# Shaping a minibinder against ribonuclease VapC

The target is ribonuclease VapC from a Caldilineaceae bacterium.

Target sequence: MTVVDSSVYIAAINAHEPHHEASRRWFEVAVNTGQDIWAPALFLSEVSAAIGRGLENPLLALETVERLRNSSIVRLAPVDINLAERAAAIAARHRIRGCDAIYVALAERLSIPLITLDRQQLTRASTVIATSSPSADCKPTYTHGPT

Starting binder sequence: MKKFRITSIFEDKDVLKIDKEDLRELYKEINGEDVSEEELERMYKDVVKDREDYEKFKEAFKESRENSGGGEVKFDIEAIISFHLIMKILQLLQ

Computed backbone of the complex, before any changes:
């Protein structure tokens, strides 16, 4: 099980992102191995905002998010008061942006790694929970027979 | 579709053309056993339904873009569709 930051999903769906291939392979391996992928509920608004800017069409951004919800690729956790309070402590102590700290708090609550492309999360969240990029975990274990 | 490999199967638009025999091959490669005809038929119907829904979404995007006067688009809608279809197939093959 892992918590995934919105940056990894955005890279996986956008061929122009520098980390597109690694992020897409990370999702492919995670789903192929039956791994539960978690994100806090604000994941939807962050994805919608990124797609809305990239497509310059808010109705199409909302349609894309609706199809994301129907795909069941990512399990969404509610952001309750206790999670928000823990995220506030993480944000203050580790100098992490508030939205980013909610991902860290969820990963800590579930005792599972955080996967992200955000450099502040990578450098500052590792003291709270195991944190890595999709490139660090992109070597799937499989048998690739000769053709 | 003879160019499928687990690590490279889902990197291009060939996934949009995947057929029932491709699913049979993938199932055996991933699970190490043959899929029943009944289960294969159910999986393929799900893939076809999702692909048809994504084609409707793609057509709606084309119409909206033509009407909006067109700025620079930073996303490839086909990459979004391809990603979601790949995840669906992988979920079905488990």
């Amino acid at each position: 099980m892992t918590v995934v930051d919105s940056s990894v999903y955005i890279a996986a769906i956008n061929a122009h992102e520098p980390h597109h291939e690694a992020s897409r392979r990370w999702f492919e391996v995670a789903v192929n191995t039956g791994q539960d992928i978690w994100a806090p509920a604000l994941f939807l608004s962050e994805v919608s905002a990124a797609i809305g800017r990239g497509l310059e069409n808010p109705l199409l951004a909302l349609e894309t998010v609706e199809r994301l919800r129907n795909s069941s690729i990512v399990r969404l956790a509610p952001v309750d008061i206790n999670l928000a309070e823990r995220a506030a402590a993480i944000a203050a102590r580790h100098r992490i942006r508030g939205c980013d700290a909610i991902y860290v708090a969820l990963a800590e609550r579930l005792s599972i790694p955080l996967i992200t492309l955000d450099r502040q999360q990578l450098t500052r969240a590792s003291t709270v929970i195991a944190t890595s990029s999709p490139s660090a975990d992109c070597k799937p274990t499989y048998t690739h027979g000769p053709t | 579709m003879k160019k499928f490999r687990i690590t490279s199967i889902f990197e291009d638009k060939d996934v949009l053309k995947i057929d029932k025999e491709d699913l049979r091959e993938l199932y055996k490669e991933i699970n190490g056993e043959d899929v029943s005809e009944e289960e294969l038929e159910r999986m393929y119907k799900d893939v076809v339904k999702d692909r048809e829904d994504y084609e409707k979404f793609k057509e709606a995007f084309k119409e909206s873009r033509e009407n909006s006067g067109g700025g620079e688009v930073k996303f490839d809608i086909e990459a979004i569709i391809s990603f979601h279809l790949i995840m669906k197939i992988l979920q079905l093959l488990q």

All structures and binding effects here are computed rather than measured, so they may be mistaken.

## The binder's loops and flanking helices

The first variant carries K74Q and is predicted to bind about as well as the parent sequence, meaning the best design so far. In a binder loop, Lys74 rests against target Gly54 and shares a backbone hydrogen bond with it. Gln74 instead bonds through its backbone to target His16. One bond may simply replace the other, and the edit is not kept.

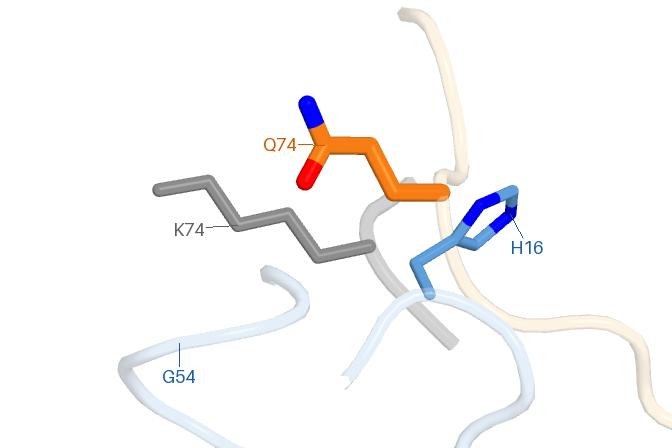
Binder edit K74Q is shown near target His16 and Gly54, with the old side chain gray, the new one orange and the target residues blue. Throughout, dashed lines are the polar contacts of just the one model drawn; some don't hold up in repeat predictions, and the text doesn't count them.

Together, E11V and Q94M are predicted to diminish binding. In the binder's first helix, valine escapes the like charge of target Glu21 but gives up a salt bridge to target Arg25. At the binder's tail, methionine lies against target Asn32, whereas glutamine hydrogen-bonds to the backbone of target Val31. Either lost polar contact could be responsible, and the parent sequence stays.

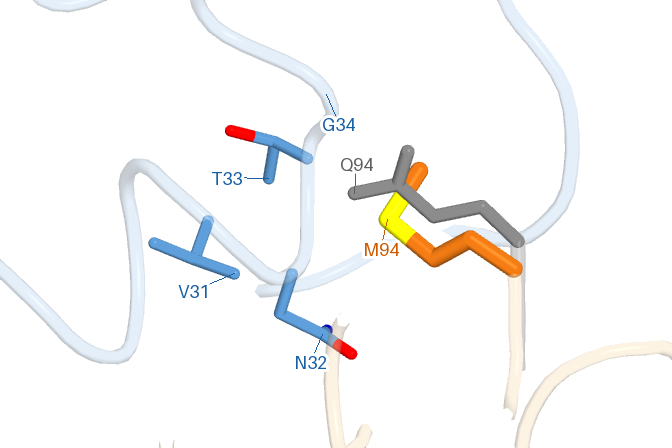
Binder edit Q94M is shown beside target Val31 through Gly34.

A variant with F10M, F57M and F61L leaves predicted binding about level. Binder position 10 has little contact either way. In the third helix, Met57 reaches target Leu60 and Arg67 as well as the original partner, Glu63, while the smaller Leu61 keeps target Leu60 but loses Leu55. These changes may offset each other, and none is retained.

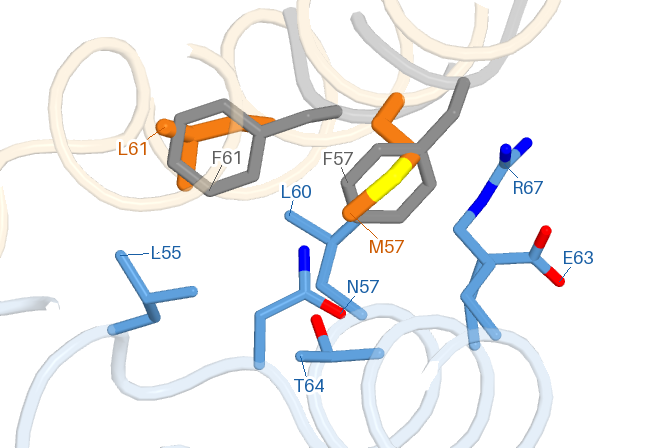
Binder edits F57M and F61L are shown with target Leu55, Leu60, Glu63 and Arg67.

With T7I, E11F and I80L, the design is about as likely to bind, by the model. Binder position 7 remains peripheral, and Phe11 forfeits the salt bridge to target Arg25. In the fourth helix, Leu80 keeps touching target Ile13, adds a backbone hydrogen bond to it and reaches target Thr64. The bridge thus seems dispensable, at least when other contacts form. The parent sequence is unchanged.

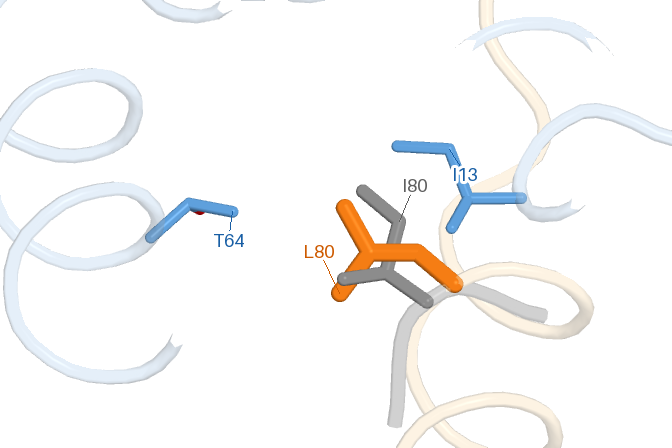
Binder edit I80L is shown with target Ile13 and Thr64.

G71S makes no appreciable difference to predicted binding. Glycine and serine alike only graze target Glu56 from this binder loop, so the added hydroxyl apparently finds no useful partner. Gly71 stays.

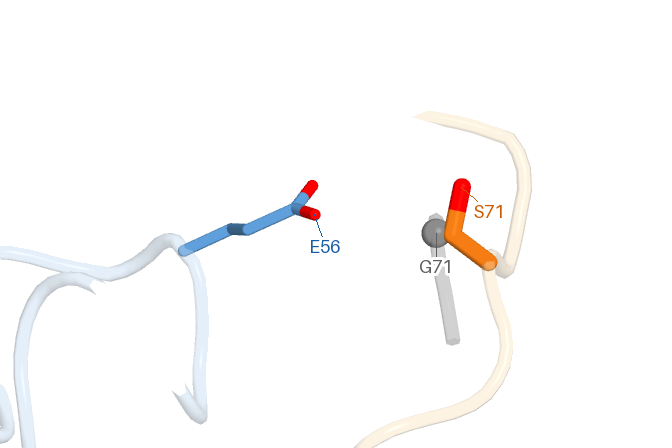
Binder edit G71S is shown next to target Glu56.

## The target surfaces around Asn32 and Gly54

Combining F61Y, L90R and Q94Y makes the design far less likely to bind, by the model. Binder Tyr61 meets target Asn57 in place of Leu55 and Leu60. In the fourth helix, Arg90 gains a salt bridge to target Glu28 and a hydrogen bond to Asn32, but loses leucine's contact with Val31. Binder Tyr94 touches target Asn32 and gives up the bond to Val31. The new polar contacts may not repay the lost nonpolar packing, though no single edit can be blamed. All are discarded.

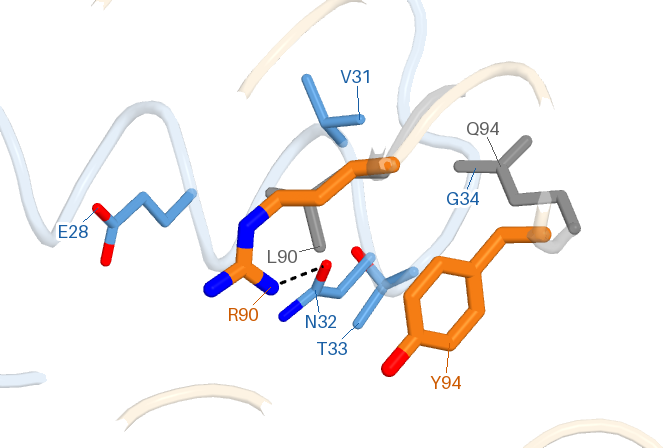
Binder edits L90R and Q94Y are shown with target Glu28, Val31 and Asn32.

The pair E72D and F75E leaves predicted binding much the same. Binder loop position 72 has no lasting contact before or after. Phe75, however, nestles among target Ile10, Ile13, Asn14, Ala50, Ile51, Gly54 and Leu55, and charged glutamate abandons this largely nonpolar patch. The binder shifts, bringing its Asp76 against target Leu55 and its Ile80 against target Leu60, which may compensate. A residue with many neighbors is therefore not always essential. Neither edit is kept.

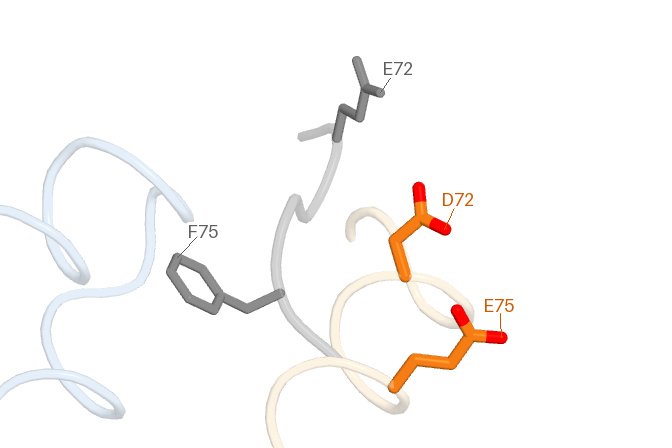
Binder edits F75E and E72D are shown with the old binder overlaid on the new pose.

## The fourth helix and the loop leading into it

The variant with F4D, A79S and H84M is predicted to boost binding. Binder position 4 makes no steady contact in either form. Where Ala79 only brushes the target, Ser79 hydrogen-bonds to the backbone of target Ile13 and Ala15, and its own backbone bonds to target Arg24. A small hydroxyl suits such a close approach to exposed backbone.

Binder Met84 gives up histidine's hydrogen bond to target Tyr9, keeps Leu68 and adds Arg67, which also forms a salt bridge with binder Asp53. Credit cannot be divided among the edits, and all three enter the parent sequence.

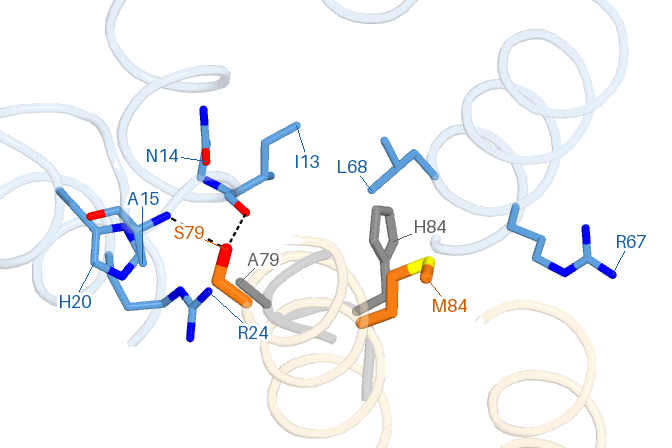
Binder edits A79S and H84M are shown with target Ile13, Ala15, Arg24, Arg67 and Leu68.

F75M makes the design more likely to bind, by the model. Methionine lets go of target Ile10, Ile13 and Ala50, keeps Asn14, Ile51 and Gly54, and adds Leu55 and a backbone hydrogen bond with Gly54. A flexible nonpolar chain may let the binder loop settle while still covering the patch that glutamate leaves. Met75 joins the parent sequence.

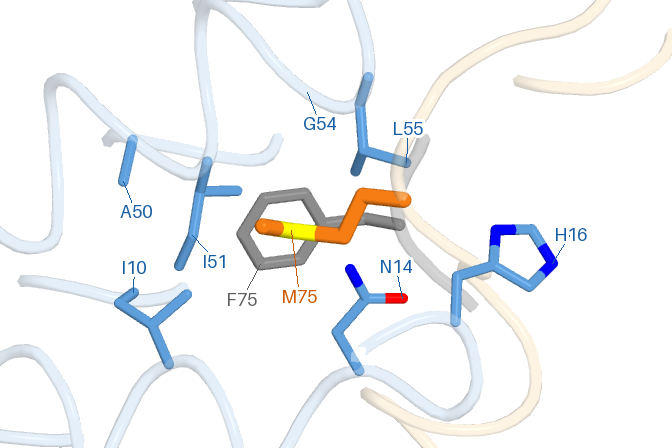
Binder edit F75M is shown among target Asn14, Ile51, Gly54 and Leu55.

Predicted binding holds steady with M1F, N31S and K74R. Binder position 1 has no stable contact, and position 31, in the second helix, loses only a glancing touch on target His144. Arg74 preserves the backbone bonds to target Asn14 and Gly54 but drops the one to His16. As with Gln74, bonding through the backbone may explain why the side chain matters little. These edits are left behind.

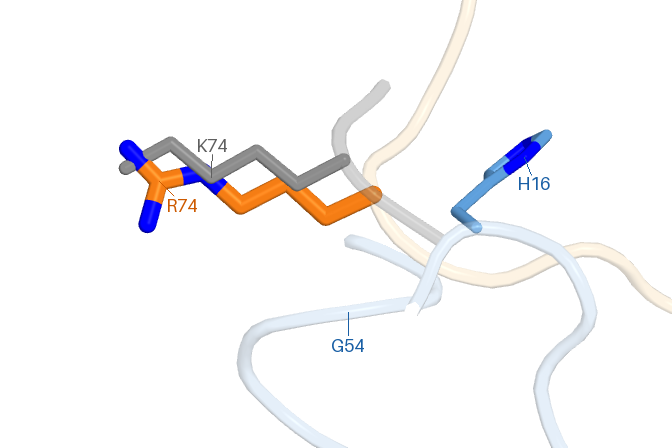
Binder edit K74R is shown with target His16 and Gly54.

## The target surface around Phe27 and Ile13

D53A with L90N is predicted to diminish binding. In this parent sequence, binder Asp53 only skims target Arg67, as does alanine. Leu90 lies against target Glu28 and Asn32, whereas polar asparagine scarcely engages them. Lost packing near the end of the fourth helix is a plausible cause, although removing the charge at position 53 could contribute. Both edits are dropped.

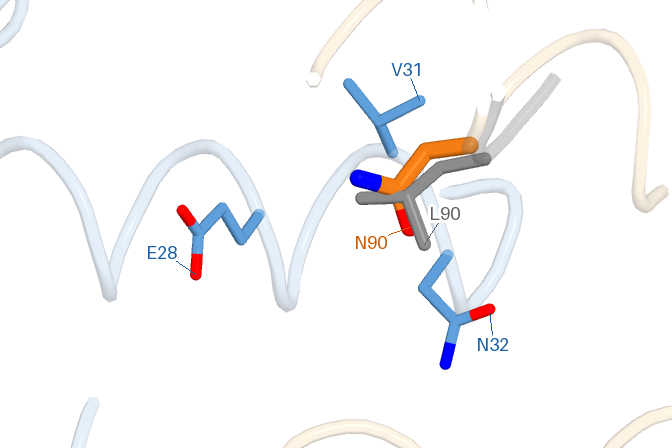
Binder edit L90N is shown with target Glu28, Val31 and Asn32.

By the model, the M87F variant is less likely to bind. Both side chains touch target Phe27, Glu28, Val31 and Ile73, so the direct contacts do not explain the result. The rigid ring may disturb its neighbors, since binder Phe83 loses target Phe27. Met87 remains.

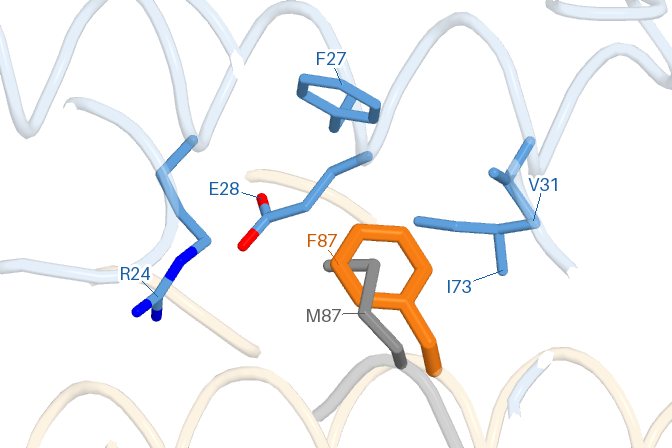
Binder edit M87F is shown among target Phe27, Glu28, Val31 and Ile73.

F83L is predicted to diminish binding sharply. From the fourth helix, Phe83 spans target Tyr9, Ala12, Ile13, Arg24 and Phe27. Leucine holds the first three but misses Arg24 and Phe27, and binder Lys74 also loses backbone bonds to target Asn14 and His16. This lone edit suggests that the site needs the ring's breadth as well as its nonpolar character. The parent sequence keeps Phe83.

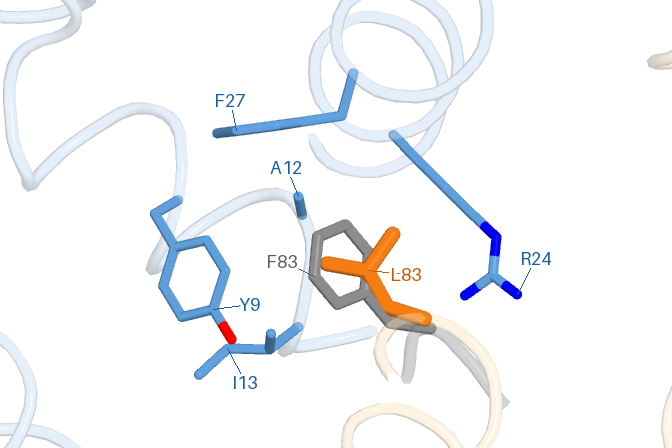
Binder edit F83L is shown with target Tyr9, Ala12, Ile13, Arg24 and Phe27.

With S79L, S82R and F83I, the design is much less likely to bind, by the model. No reliable placement of the binder emerges, so the new contacts are unknown. The edits remove Ser79's bonding hydroxyl, put a positive charge where Ser82 sits near target Arg24, and take away Phe83's ring. Any of these could hurt, and none is adopted.

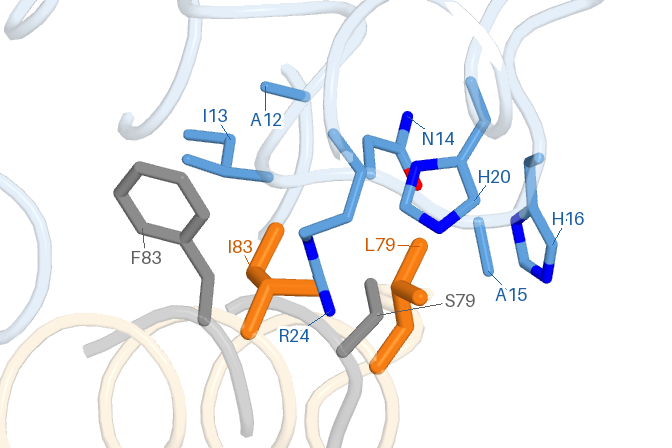
Binder edits S79L and F83I are overlaid on the earlier design's pose, near target Ile13, Asn14, Ala15 and Arg24.

## The target helix from Leu60 to Ser71

The pair F57L and Q91K is predicted to boost binding. In the binder's third helix, Phe57 touches target Leu60, Glu63 and Arg67, while Leu57 sits against Leu60 and Thr64. In the fourth, Lys91 maintains glutamine's hydrogen bond to the backbone of target Ser71. Binder Ile80 gains target Thr64 and Leu68, and binder Phe83 also reaches Leu68. The smaller leucine may allow a closer fit, but those same gains accompany M87F, and lysine's contribution is not isolated. Both edits are kept.

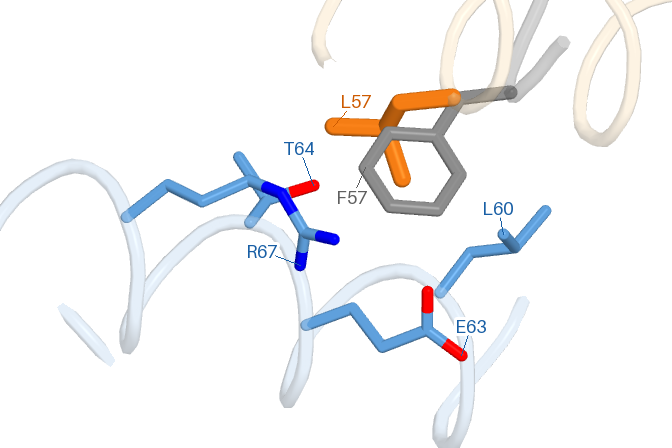
Binder edit F57L is shown with target Leu60, Glu63, Thr64 and Arg67.

## The whole interface

The best design carries F4D, F57L, F75M, A79S, H84M and Q91K. By the model, it is far more likely to bind than the starting binder, and its interface is predicted with confidence.

Final binder sequence: MKKDRITSIFEDKDVLKIDKEDLRELYKEINGEDVSEEELERMYKDVVKDREDYEKLKEAFKESRENSGGGEVKMDIESIISFMLIMKILKLLQ

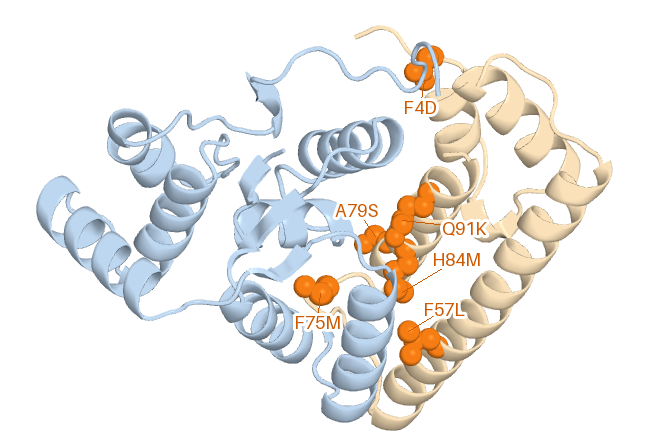
The final complex is shown with the target pale blue, the binder pale orange and the side chains that differ from the start as orange spheres.

The predictions favor an interface carried by the binder's fourth helix, with a broad aromatic ring at position 83 between target Tyr9 and Phe27, flexible methionine at 87 and nonpolar support from Ile80, Met84 and Leu90. Small, polar Ser79 bonds to the target backbone near one end of that helix, as Lys91 does near the other. Alongside, binder Met75 covers target Ile51 and Leu55, while Leu57 and Phe61 meet target Leu60. The preferences at 75, 83 and 87 rest on single edits, and the others are less certain.

The predictions argue against shrinking binder Phe83 to leucine or stiffening Met87 to phenylalanine. More tentatively, they disfavor bulk at position 79 and polar replacements at 61 and 90, even when these bring a new salt bridge.